A nanobody against a DUF4296 domain-containing protein

The target is a DUF4296 domain-containing protein from a Bacteroidales bacterium.

Target sequence: MESKNRLVIVFFVVVTLLFSCNKKQKEIPAEIIQKDSMVNIIVDLHLADAILLNPLTQSKISDISSNRLYKTVLDKYNITRERFNKSIDYYAETPAVLDSIYDKVIEQLSLIESKGYNDSLQIK

Starting nanobody, numbered sequentially along the chain: EVQLVESGGGLVRAGGSLRLSCAASLRTPGLGFVIDGWFRQDPGKEREFVAAIIEGLGLKSYPDSVKGRFTISKDNARNAVYLQMNNLKPEDTAVYYCAVAPFNLASNPVGEYWGQGTQVTVSS

Co-folded model of the target and the binder:
Amino acid sequence: MESKNRLVIVFFVVVTLLFSCNKKQKEIPAEIIQKDSMVNIIVDLHLADAILLNPLTQSKISDISSNRLYKTVLDKYNITRERFNKSIDYYAETPAVLDSIYDKVIEQLSLIESKGYNDSLQIK
Amino acid sequence: EVQLVESGGGLVRAGGSLRLSCAASLRTPGLGFVIDGWFRQDPGKEREFVAAIIEGLGLKSYPDSVKGRFTISKDNARNAVYLQMNNLKPEDTAVYYCAVAPFNLASNPVGEYWGQGTQVTVSS
């Protein structure tokens, strides 16, 4: 009786471990944009916002609109607004993952701003 | 310092074509999006927007007065911006300036760079 109970317990533990080992993490669905691509797209959307706020755009180049800019960004990556929004929702289900994406976005924007500022100045 | 040099201006009959070039003396500002533009000015008047392209996206913008006749383009290899002007009219007569406006992600002002201008004269 004791040996049968140990065998059943061992079998249950092994089966549980096998299910845990074979239980795949939820694979990213094909329609969800990969994290590295999400970083690049979000960076470009923030740069588009900066273009809209540029005084030259607001005062002299009135034909540039947010709809045109955002569409152009998404077209660069061959993605739809719907797929982008769905991907945001997917990653937001795990706040730590969304935070890691946005940490990289902030890092990239800071690098772009610093290098863009230095490159636009005369260095003498 | 960044210097912008326009070339390709001159005298042309109505209905003719000209191609303006704008070359920068230093590398392209910024790692992200940059506004390249063409403006024109009659003496005693304010500069009028003619064409813009957003580097990084290739988005082009034109006022109705030149739409369909003028085309802006960027040659990244040469770091040069072009304005192809077709079906020229006497009212297109002006000094043409190129401009480069780096993006601005923060409140810090980022300079606009302007060329010295090139004369375009369209005779009847």

All structures and effects on binding described here are computed, and only experiments could confirm them.

The first candidate makes F103Y and N104S in the binder's CDR3, where F103 lies against target L47, I112 and E113 and N104 grazes target A50. Predicted binding is essentially unchanged, so the starting design remains the parent sequence. Y103 keeps the phenylalanine's partners and adds A50, while S104 forms a hydrogen bond to E113. The pose shifts, however, and binder F33 leaves target D44 and L47, which may cancel the gains.

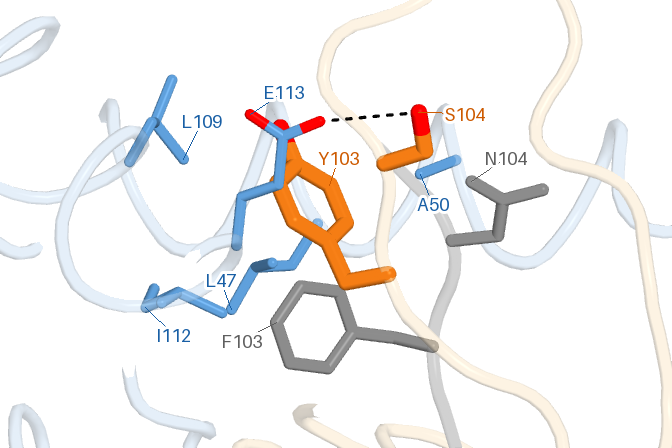
F103Y and N104S near target L47, A50, I112 and E113, with old side chains gray, new ones orange and target residues blue. Here and below, any dashes link polar atoms that lie close in one sampled model; a bond that most other predictions lack is treated as absent in the text.

The next candidate combines G32S in CDR1 with A52Q in CDR2. G32 lightly touches target L47 and I112, and A52 rests on target I61. The pair is predicted to impair binding severely and is discarded. No reliable pose emerges, so there are no new contacts to examine. Both mutations enlarge a very small residue and add polarity beside nonpolar target side chains, and either could be responsible.

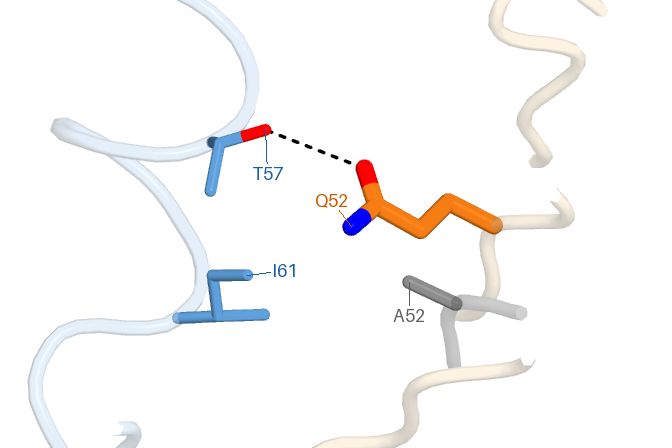
A52Q beside target T57 and I61.

P29L in CDR1, L57F in CDR2 and V110I in CDR3 come together. P29 skims target D119, L57 contacts target T72 and V73, and V110 has no consistent partner. The combination is predicted to leave binding about the same and is not kept. Neither L29 nor I110 holds a contact, but in a shifted pose F57 spreads across target D44, L47, A48, I51 and V73. Binder F33 loses D44 and I51, suggesting that one ring simply takes surface from another.

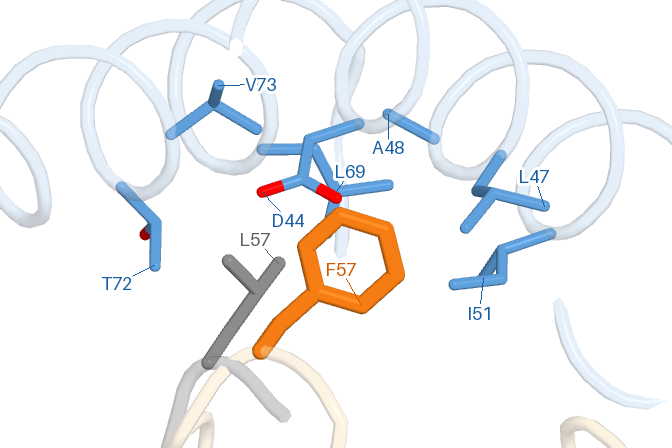
L57F among target D44, L47, A48, I51, T72 and V73.

L31P changes a CDR1 leucine that leans on target I112. This mutation is predicted to improve binding, and the candidate becomes the parent sequence. P31 retains I112 and also reaches target K115. Elsewhere, binder W114 gains target K60 while binder I54 loses target L69. Proline offers a compact nonpolar surface and restricts the backbone, so it may hold the loop in a shape that fits this helix.

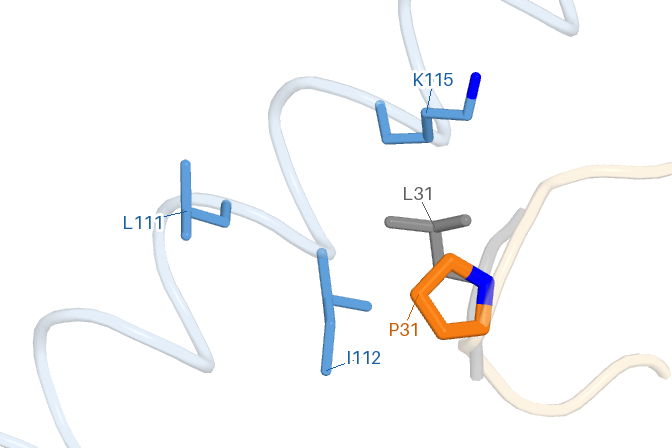
L31P next to target L111, I112 and K115.

Another candidate pairs R27K, at a CDR1 position with no lasting target contact, with L59D in CDR2, where the leucine lies along target R68 and L69. A large impairment of binding is predicted, and the parent sequence stands. K27 remains unengaged. D59 touches L69 and hydrogen-bonds to target T72 but loses R68, despite their opposite charges, and binder framework residue F39 leaves target L56 and I61. The likelier cause is the aspartate, since one hydrogen bond may not repay the cost of stripping water from a charge on a largely nonpolar patch.

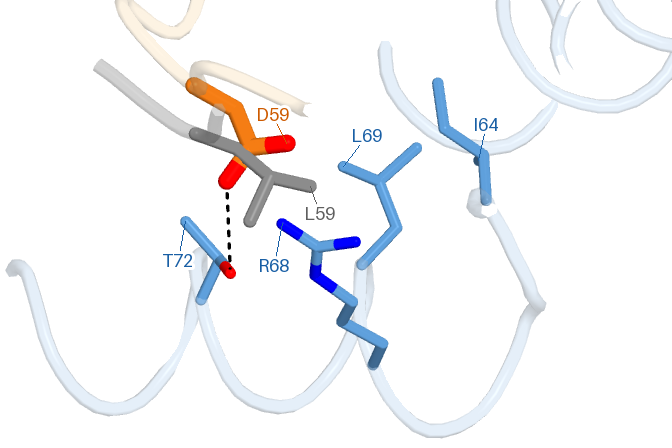
L59D with target I64, R68, L69 and T72.

F33Y in CDR1 is then tried with F103L in CDR3. F33 covers target D44, L47, A48 and I51, and F103 meets target L47, A50 and I112. Together the mutations are predicted to impair binding, and neither is retained. Y33 gains a hydrogen bond to D44 but loses A48, while L103 keeps A50 and exchanges L47 and I112 for I51. The lost nonpolar contacts may outweigh the new bond, although the two effects cannot be separated.

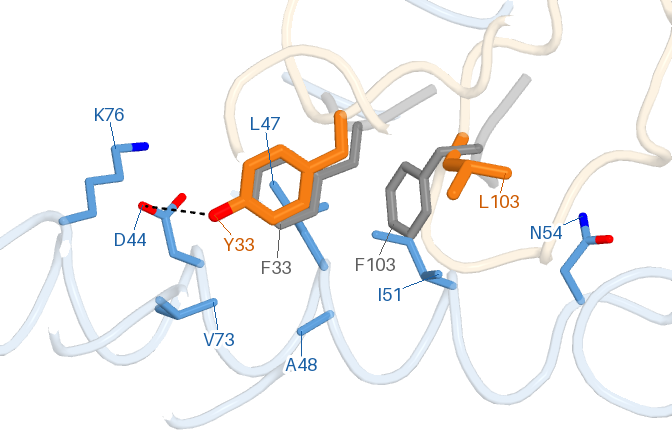
F33Y and F103L with target D44, L47, A48, I51 and N54.

F33Y appears again, now with L26K in CDR1 and L105F in CDR3. F33 has the same partners as before, L26 brushes target Q122 and I123, and L105 sits against target L109 and E113. This set is predicted to impair binding and is dropped. K26 stays marginal, F105 loses L109, and Y33 again bonds to D44 while giving up A48. The recurrence casts suspicion on the tyrosine hydroxyl, without isolating it.

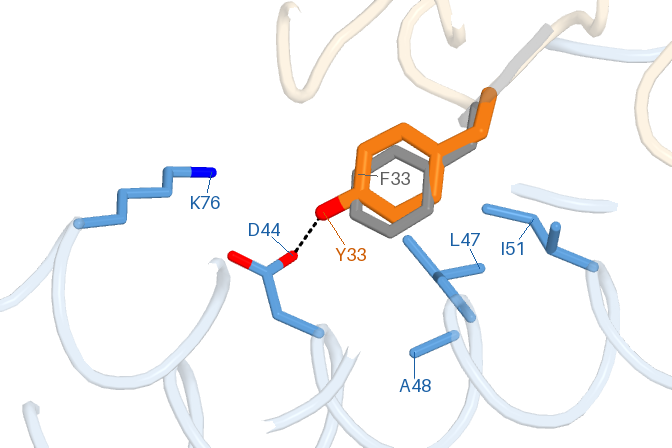
F33Y near target D44, L47, A48, I51 and K76.

The following candidate introduces G30L, at a CDR1 glycine with no regular partner, and L105Q, at the CDR3 leucine that touches target L109 and E113. Binding is predicted to improve, and both mutations enter the parent sequence. L30 only grazes target S120, Q105 keeps E113 without L109, and binder P31 loses target I112. These contacts do not explain the gain, which might instead reflect the conformation of the loops.

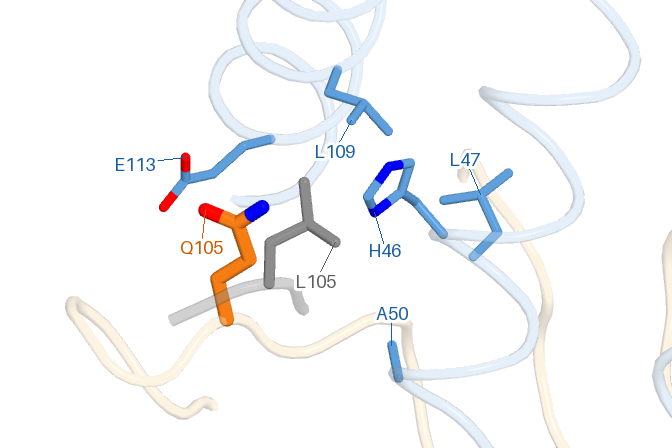
L105Q among target L47, A50, L109 and E113.

F103I, N104R and Q105P rewrite a stretch of CDR3. In the parent sequence, F103 contacts target L47, A50, I112 and E113, N104 lies loosely by target A50 and N54, and Q105 touches E113. The new stretch is predicted to improve binding and is carried forward. I103 settles on L47, A50, I51 and N54, R104 reaches E113 and target G116, and P105 spans L47, L109, I112 and E113. Binder P31 regains I112, and the backbone of binder G56 bonds to target K76. The three probably work as a unit, with proline covering much of the surface that phenylalanine vacates and arginine bringing a positive charge to the glutamate.

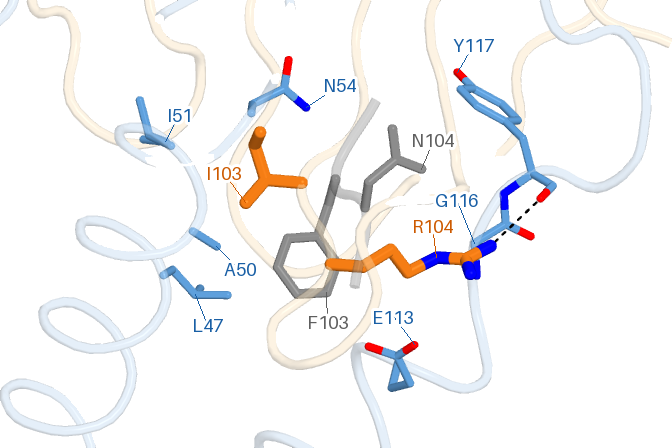
F103I and N104R with target L47, A50, I51, N54, E113 and G116.

P102V replaces a neighboring CDR3 proline that makes no persistent contact with the target. It is predicted to impair binding, so the proline stays. V102 finds no partner either, yet binder P31 loses target K115, binder I35 loses target N54, and the bond from G56 to target K76 disappears. Such scattered losses suggest that the proline supports the interface by shaping the loop.

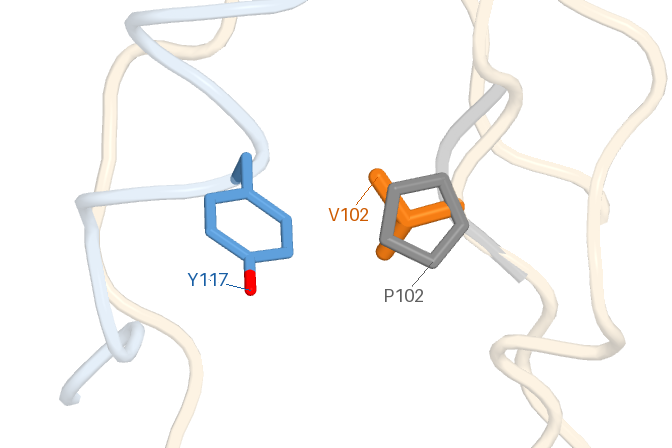
P102V near target Y117.

I103R and R104N alter the CDR3 isoleucine that rests on target L47, A50, I51 and N54 and the arginine that meets target E113 and G116. The candidate is predicted to impair binding sharply and is rejected. In a shifted pose, R103 loses L47 and only skims the other three, while N104 retains just E113. Moving the arginine by one position probably costs twice, putting a charge on a mostly nonpolar patch and removing one from beside the glutamate.

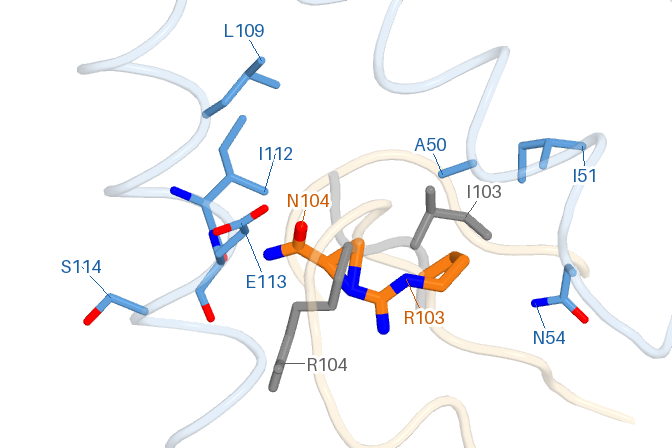
I103R and R104N with target A50, I51, N54, I112 and E113.

E112Y changes a binder glutamate late in CDR3 that makes only slight contact with target L56. The prediction is impaired binding, and the parent sequence is unchanged. Y112 forms a backbone-to-backbone hydrogen bond with target Q122, and binder K67 gains a salt bridge to target D63, but binder I35 and I103 both lose target N54. New bonds at the periphery may be poor compensation for looser packing at the center.

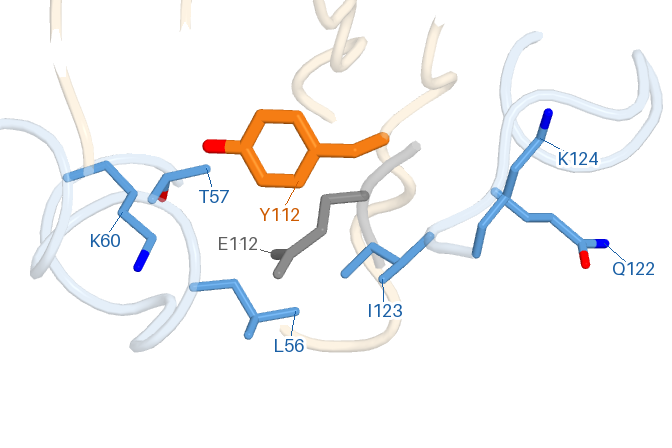
E112Y with target L56, K60, Q122 and I123.

G32F, S61H and A101T place one mutation in each CDR. G32 lies lightly against target L47 and I112, S61 contacts target I64, and A101 grazes target N54 and L56. This combination is predicted to impair binding greatly and is set aside. F32 meets target I112 and S120, H61 keeps I64 and adds hydrogen bonds to target R68 and the S62 backbone, and T101 changes little. Binder P31 and I35 lose target K115 and N54, respectively. The local gains give no hint of so large a penalty, but this is another unfavorable candidate that replaces G32, where the loop may need glycine's small size or flexibility.

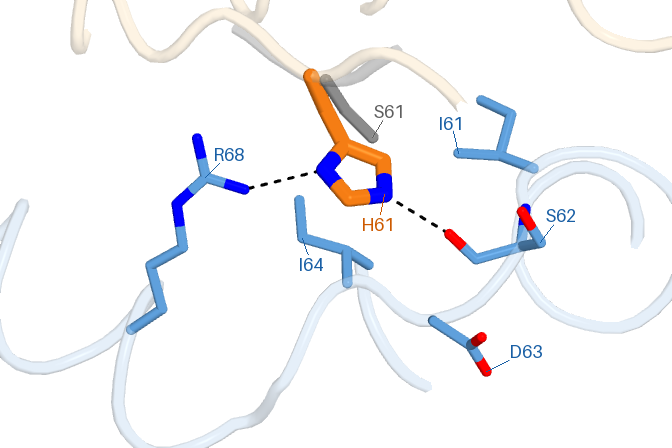
S61H near target I61, S62, D63, I64 and R68.

L59F in CDR2 is combined with A106L in CDR3. L59 lies along target R68 and L69, and A106 offers a backbone hydrogen bond to target E113. The pair is predicted to improve binding and joins the parent sequence. F59 extends over I64, R68, L69 and T72, while L106 preserves the bond and adds target L109 and S110. Binder F33 and I35 also recover target A48 and I51, respectively. Both larger side chains appear to cover available surface, and either or both may supply the gain. Set beside the aspartate tried earlier, the result suggests that position 59 prefers a nonpolar group.

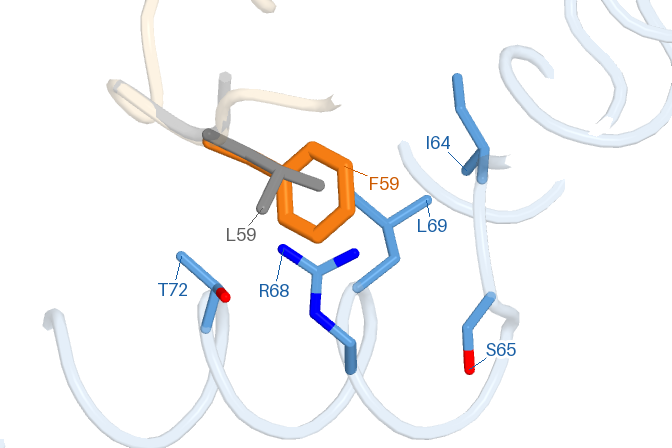
L59F against target I64, R68, L69 and T72.

G32K alone changes the CDR1 glycine that brushes target L47 and I112. It is predicted to impair binding and is not adopted. K32 makes only a faint contact with target G116, while binder P31 loses target I112 and K115 and binder F33 loses target D44. This isolated mutation supports the inference that a side chain here disturbs the loop, as serine and phenylalanine may also have done.

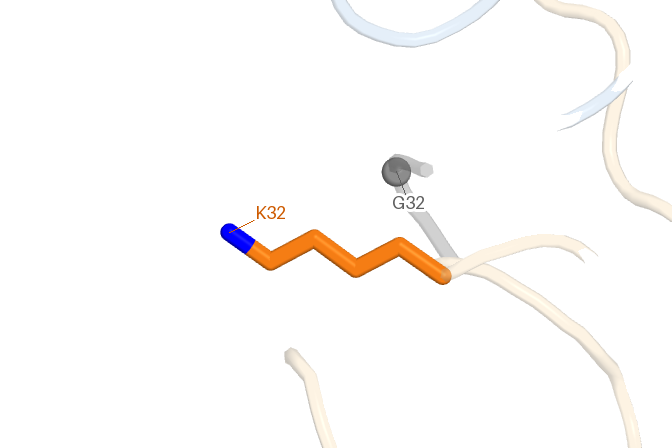
G32K, with the previous binder overlaid on the new pose and no target residue near enough to be drawn.

L30I in CDR1 accompanies P105W in CDR3. L30 just reaches target G116, and P105 fits against target L47, L109 and E113. Binding is predicted to be impaired, so both parent residues remain. I30 has no stable contact, whereas W105 keeps the proline's partners, adds target I112, and hydrogen-bonds to E113 and the L109 backbone. The pose shifts, though, and binder P31 loses target I112, K115 and G116. The bulky indole may gain its contacts at the expense of CDR1, although L30I could contribute.

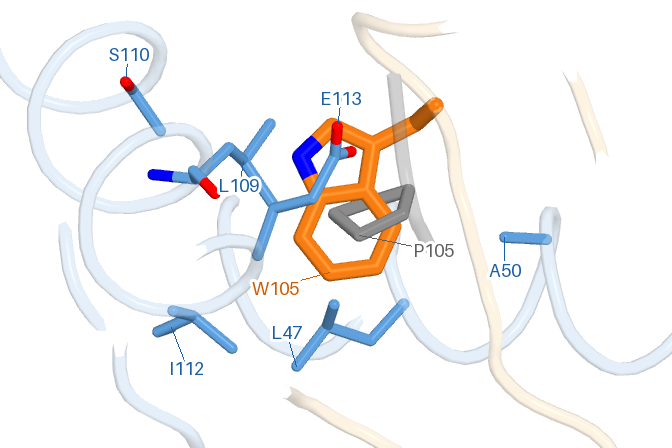
P105W among target L47, A50, L109, I112 and E113.

F33V shrinks the CDR1 residue that covers target D44, L47, A48 and I51. Little change in binding is predicted, and the parent sequence is kept. V33 contacts target L47 and I112, binder L57 takes over D44 and I51, and the G32 backbone bonds to that of I112, while P31 loses its target partners. The ring thus seems dispensable when neighboring residues can fill in for it.

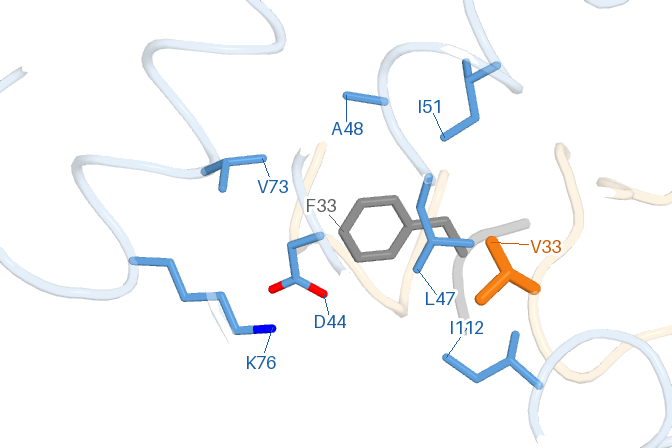
F33V with target D44, L47, A48, I51 and I112.

The best design is the parent sequence established by L59F and A106L. It differs from the start by G30L, L31P, L59F, F103I, N104R, L105P and A106L, and it is predicted to bind far better, with a confidently modelled interface.

Final sequence: EVQLVESGGGLVRAGGSLRLSCAASLRTPLPGFVIDGWFRQDPGKEREFVAAIIEGLGFKSYPDSVKGRFTISKDNARNAVYLQMNNLKPEDTAVYYCAVAPIRPLSNPVGEYWGQGTQVTVSS

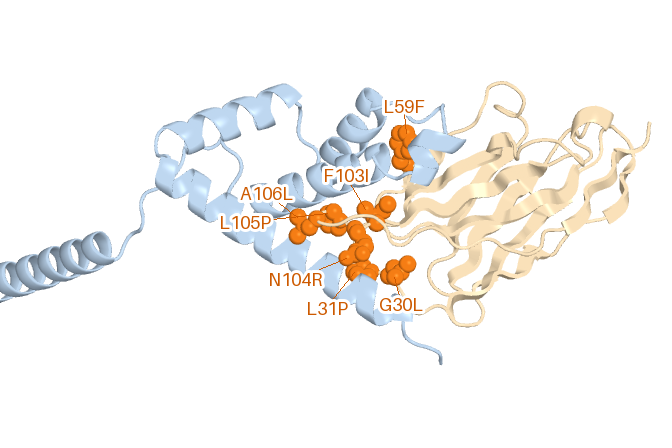
The final complex, with the target pale blue, the binder pale orange and side chains that differ from the start shown as orange spheres.

For this target, the predictions favor nonpolar coverage of helical surfaces, supported by well-placed polar contacts. Binder F33, I35, I103 and P105 share the patch around target L47, A48, A50 and I51, with valine tolerated at position 33. P31 and L106 extend the coverage to target I112 and L109, respectively. Position 59 suits a large nonpolar side chain such as phenylalanine against target I64, R68, L69 and T72, and framework residues F39, F49 and W114 cover target L56, K60 and I61 between them. The main polar anchor is target E113, which forms a salt bridge with binder R104 and hydrogen bonds with S107 and the L106 backbone.

The predictions also favor keeping binder G32 and P102, which probably shape their loops, and leaving glutamate at binder position 112. They argue against charge at 59 or 103, tyrosine at 33 and large aromatics at 105, though these were tested only alongside other mutations. An added hydrogen bond or a larger side chain is expected to help only when the surrounding contacts stay in place.